# Nanobody variants against a Rap1a immunity protein domain

The target was a Rap1a immunity protein domain-containing protein from Alcaligenaceae.

Target sequence: MKKYLAMILIAASPLTTVLAQNVPTAGVTTEAMIQLCKSRTDIESQTFCYGFGEGVYQGYQLGRDPKAAPTVCLPPKGVSRDEVLAEFIKWAMERPQYLQEKAAVTIMRFLPVRFPC

Starting nanobody, numbered sequentially along the chain: QVQLQESGGGLVQPGSSLRLSCAASGFTFSKHDMHWVRQAPGKGPEWVSIIVSDDNATNYATSVKGRFSISRDNPSKTLYLQMNSLRPEDSAVYYCARVALIGKPFSSLRELFDYRGQGTQVTVSS

In silico complex, binder last:
Amino acid sequence: MKKYLAMILIAASPLTTVLAQNVPTAGVTTEAMIQLCKSRTDIESQTFCYGFGEGVYQGYQLGRDPKAAPTVCLPPKGVSRDEVLAEFIKWAMERPQYLQEKAAVTIMRFLPVRFPC
Amino acid sequence: QVQLQESGGGLVQPGSSLRLSCAASGFTFSKHDMHWVRQAPGKGPEWVSIIVSDDNATNYATSVKGRFSISRDNPSKTLYLQMNSLRPEDSAVYYCARVALIGKPFSSLRELFDYRGQGTQVTVSS
């Protein structure tokens, strides 16, 4: 019983089979993200794009070794999300080899270039 | 410091017009998309309008489209909202805002904005 409570928390593995839908492995590609996020006056699309980018950055922070030097260094004064999103779209459109990659991967190629340490 | 100072609100009758102003300082105003957001008593913030920094493209919430007009003057670092045909449901505190900077978490669309001013009260009473 006690060990099965820990296994139930880890038992996401057996439940993966019940979460399958029509296209369970489809991710947001760089091309799809660019098409959605270039609608500059659509507040709902922009909000999704800002949230996606925030999630990618937080994932980087959670996954890095805190003892290792960081690879992305945000400026201390901050930078606006609308500026960075526009820069990312331009940067990615100039690199068609990334269009079919997952957007998270392309964002993580971009962030160290835009915000070097 | 980043500052946004709203003004131009007041008490008016239905059908009146008001022009709100927002004086910006402490950041490169011309490089930011700017928004108007309003909050009525007991409600969450409601997005009203955007003007894009690059080409001054605009958009509006459906509740105000055709009655409100957003504009900006980059040399004076000032954002405007022309409000025509005002209705009682337009009564709120109006804030100008930019999107919050990277690194500031948000849990909703309305928390996405960086509010730096006290807002300006608009009251439309019948």

Every structure and effect reported here was computed rather than measured.

## 1. A100G

The binder was changed by A100G, and the predicted result was stronger binding. This CDR3 position kept a hydrogen bond to target R81, now from backbone to backbone. The backbones of binder G103 and K104 gained bonds to target E54, and binder V99 reached target D82. Glycine's flexibility may have let the loop settle more closely. This mutant became the working design.

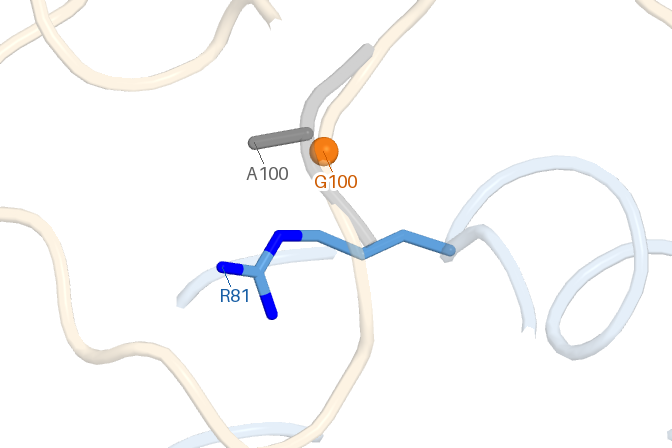
A100G beside target R81, with the old side chain in gray, the new in orange and target residues in blue. Only one of the repeated predictions is pictured each time, with dashes for its possible hydrogen bonds; the discussion ignores those that don't recur across predictions.

## 2. G103L

With G103L, the binder was expected to bind far worse. The backbone of this CDR3 glycine had hydrogen-bonded to target E54 and Q58. Leucine kept the E54 bond and met target Y57 and L74, but gave up Q58, while binder K104 lost target E54 and binder P105 lost target Q58. The added bulk probably displaced the loop, and glycine was retained.

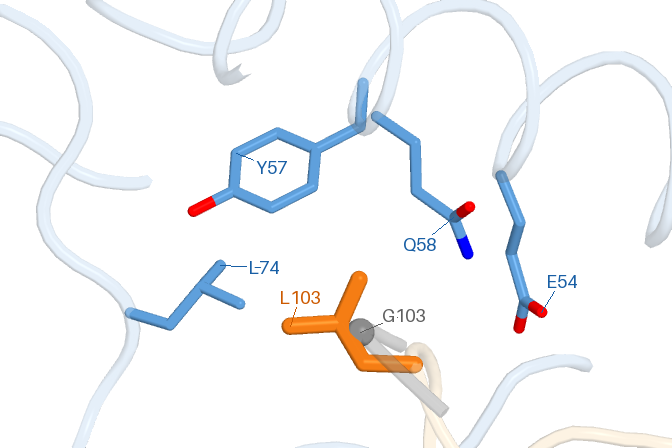
G103L with target E54, Y57, Q58 and L74.

## 3. H32K

Checked in silico, H32K appeared to make little difference. In CDR1, histidine's hydrogen bonds to target S80 and D82 gave way to a salt bridge with target E83. Binder D33 also lost its backbone bond to target D82, and binder L109 left target I43. The new charge pair may simply have offset these losses. The mutation was not kept.

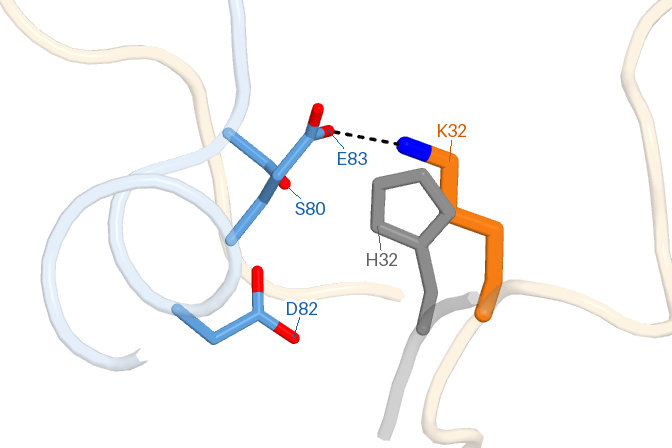
H32K with target S80, D82 and E83.

## 4. V99N

The mutation V99N was introduced, and a large loss of predicted binding followed. This CDR3 valine had rested against target Y50, R81 and D82. Asparagine retained Y50 and D82 but not R81, and contacts shifted further along the loop. A polar amide was probably a poor substitute for a nonpolar side chain beside the tyrosine ring, so valine stayed.

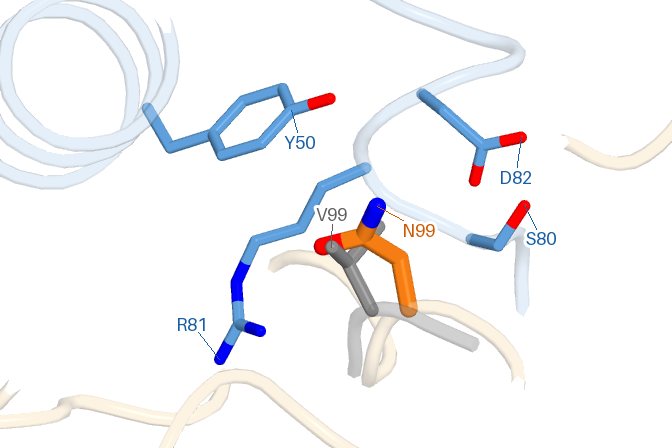
V99N with target Y50, S80, R81 and D82.

## 5. I102F

When I102F was made, the binder was predicted to bind better. Isoleucine in CDR3 had contacted target L74, R81 and V84. Phenylalanine preserved these contacts and the backbone bond with target V79, and extended to target G53, Y57 and L111. The ring appeared to fill a largely hydrophobic pocket more completely, outweighing contacts lost by binder L101 and L109. I102F joined A100G in the working design.

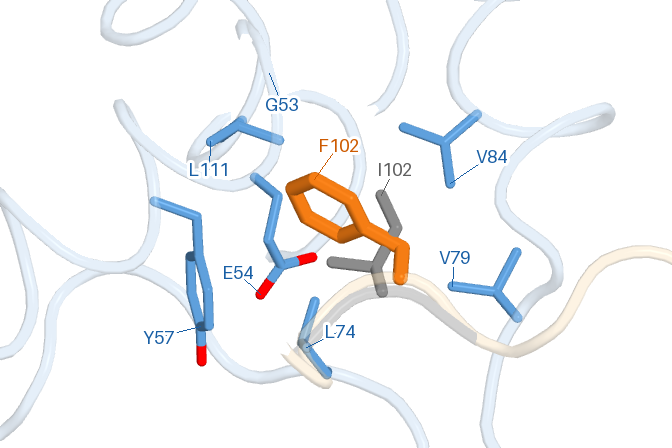
I102F with target G53, E54, Y57, L74, V79, V84 and L111.

## 6. D33I+V52I+F106V

In the computed comparison, D33I+V52I+F106V looked like a severe downgrade. CDR1 position 33 lost its salt bridge with target R40, although CDR2 position 52 still lay against that arginine. In CDR3, F106 had covered target Y50, G51 and R81, whereas valine only grazed R81. Either the missing charge or the missing ring could have been responsible, and none of the mutations was kept.

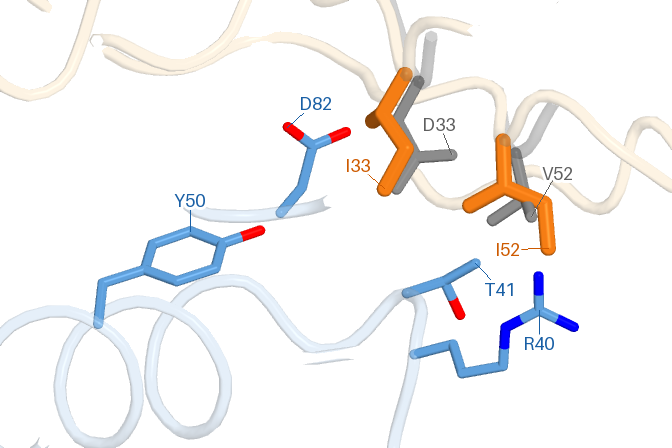
D33I and V52I with target R40, T41, Y50 and D82.

## 7. G100I

The binder was altered by G100I, and modelled binding fell sharply. Isoleucine still hydrogen-bonded to target R81, but no longer backbone to backbone, and binder V99 lost target D82. Gains elsewhere did not compensate. Together with the earlier alanine, this suggested that the loop fitted best without a side chain here. Glycine remained.

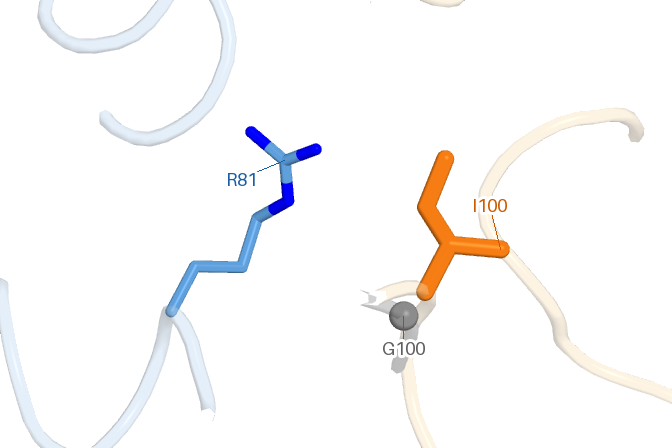
G100I with target R81.

## 8. S53T+N59P+G103K

With S53T+N59P+G103K, the binder was expected to bind much more weakly. In CDR2, position 53 lost its marginal contact with target R40, proline could not reproduce the hydrogen bond from N59 to the target T41 backbone, and D54 lost its salt bridge with target R40. In CDR3, lysine forfeited the bonds from G103 to target E54 and Q58. With both loops disturbed, no single cause could be assigned, and the mutant was set aside.

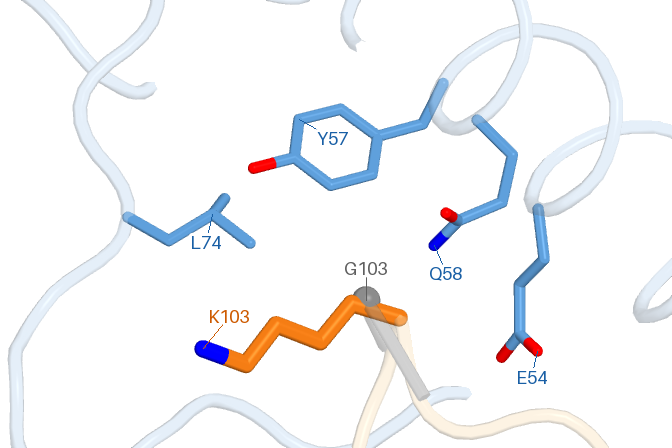
G103K with target E54, Y57, Q58 and L74.

## 9. G103V

Examined in silico, G103V looked far worse than the working design. Valine lay against target E54, Y57 and L74, but glycine's backbone bonds to target E54 and Q58 disappeared, and binder P105 parted from Q58. As with leucine, new nonpolar contact apparently could not repay the disturbance to the backbone. Glycine was again retained.

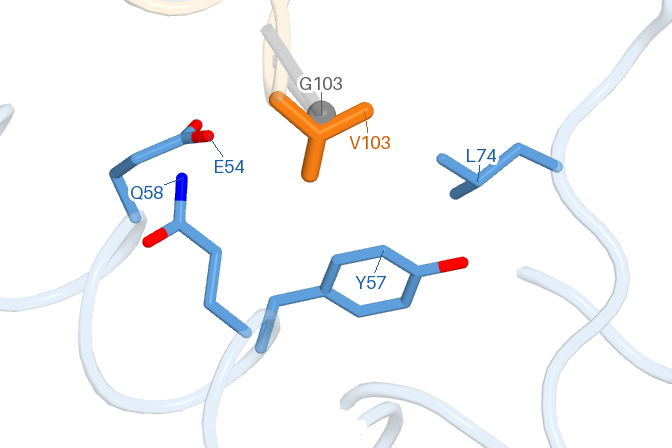
G103V with target E54, Y57, Q58 and L74.

## 10. F113L

The mutation F113L was made, with no net effect on predicted binding. This CDR3 phenylalanine had only brushed target I43, and leucine made no consistent contact. Binder H32 gained a hydrogen bond to target D82, but position 113 seemed too peripheral to matter much. The working design was unchanged.

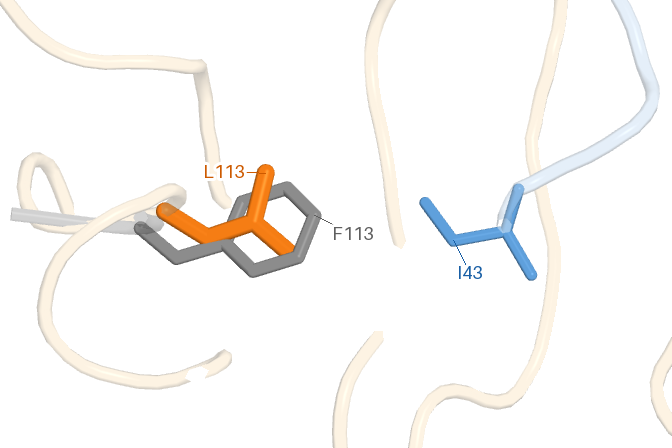
F113L with target I43.

## 11. S53E+G100E+L101E

When S53E+G100E+L101E was introduced, the binder was predicted to bind worse. Position 53 still barely reached target R40, and E101 preserved leucine's contacts with target G78, V79 and R81. However, the bond from position 100 to target R81 ceased to join backbone to backbone, binder D54 lost its bridge to target R40, and binder P105 left target Q58. The decline fitted a preference for glycine at 100 without isolating it. The mutant was dropped.

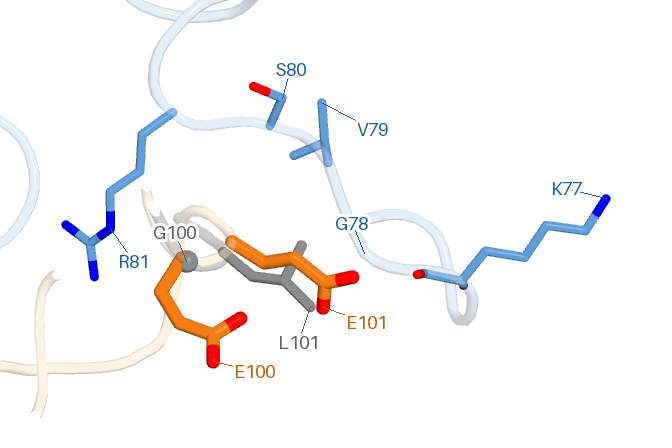
L101E and G100E with target K77, G78, V79, S80 and R81.

## 12. T58H+P105T+D114A

By computation, T58H+P105T+D114A looked like an upgrade. Position 58 in CDR2 remained at the fringe of target T41. In CDR3, threonine leaned on target Q58 as proline had, and position 114 had no stable target contact before or after. The contacts did not explain the gain or point to any one mutation. All three entered the working design.

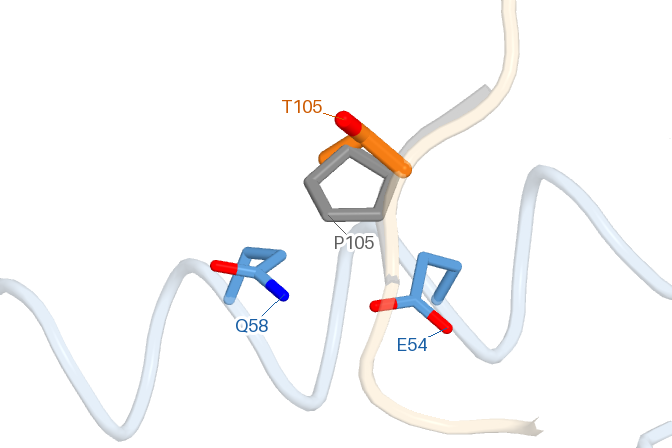
P105T with target E54 and Q58.

## 13. K104G+T105P+E111G

The binder's CDR3 was changed by K104G+T105P+E111G, and predicted binding was greatly impaired. Position 104 kept its backbone bond to target R81 but lost that to E54. Proline exchanged contact with target Q58 for a backbone bond to R81, which binder G111 also skimmed, and binder G103 lost its bond to Q58. The added glycines may have loosened the loop, though their effect was not separated from the proline's. None was carried forward.

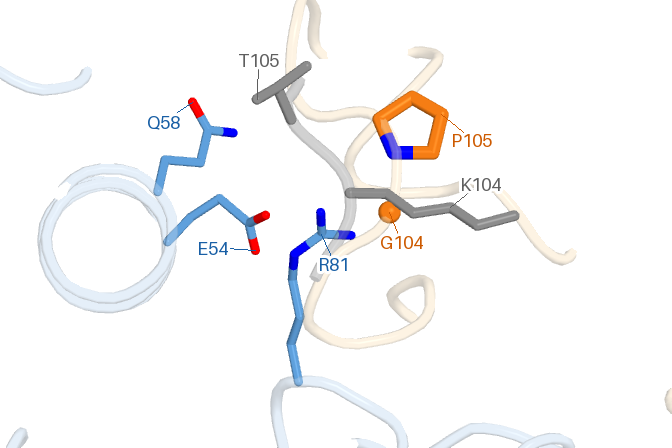
K104G and T105P with target E54, Q58 and R81.

## 14. H32S+D33N+V99N

With H32S+D33N+V99N, the binder was expected to bind far less well. In CDR1, serine lost histidine's hydrogen bond to target S80, and neutral N33 lost the salt bridge with target R40. Binder N99 kept target Y50 but not D82. V99N alone had been very damaging in an earlier design, so the CDR1 mutations' share remained uncertain. The working design stood.

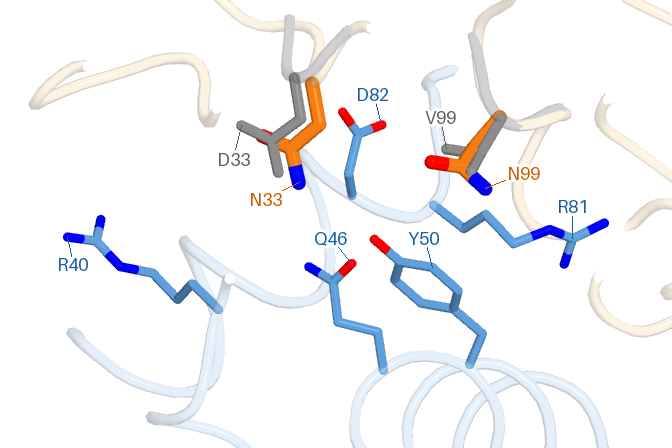
V99N and D33N with target R40, Q46, Y50, R81 and D82.

## 15. H58E

Tested in silico, H58E came out about even. Like histidine, glutamate at this CDR2 position made only glancing contact with target T41, which probably explained why the added charge mattered little. Histidine was retained.

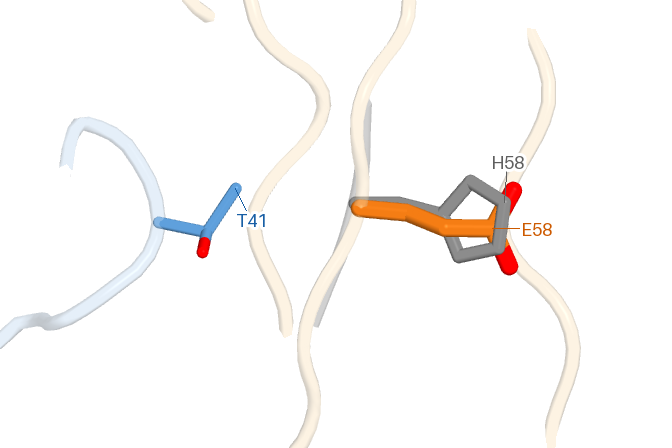
H58E with target T41.

## The final design and the target's preferences

The best design was mutant 12, which carried T58H+A100G+I102F+P105T+D114A relative to the start. It was predicted to bind far better than the starting nanobody, and its interface was modelled with confidence.

Final sequence: QVQLQESGGGLVQPGSSLRLSCAASGFTFSKHDMHWVRQAPGKGPEWVSIIVSDDNAHNYATSVKGRFSISRDNPSKTLYLQMNSLRPEDSAVYYCARVGLFGKTFSSLRELFAYRGQGTQVTVSS

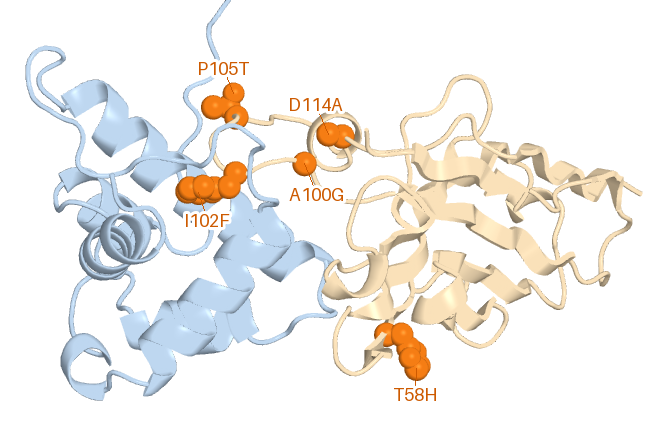
The final complex, with the target in pale blue, the binder in pale orange and side chains that differ from the start as orange spheres.

The predictions favored an interface carried mainly by CDR3, with a large aromatic side chain at binder position 102 filling the pocket formed by target G53, Y57, L74, V84 and L111. Glycine was preferred at binder positions 100 and 103, within a stretch whose backbone bonded to target E54, Q58, V79 and R81. The binder's nonpolar V99, F106 and L112 gathered around target Y50, although only V99 was varied alone.

On the other loops, the favored designs kept acidic D33 and D54 against target R40, and N59 bonded to the backbone of target T41. Support for these came only from contacts and combined mutants. Binder positions 32, 58 and 113 tolerated the single mutations tried. The predictions argued against adding side chains at 100 or 103, even when these brought new contacts, and against a polar amide at 99. More tentatively, they disfavored shrinking F106, adding glycines at 104 and 111, or removing the charge partners of target R40.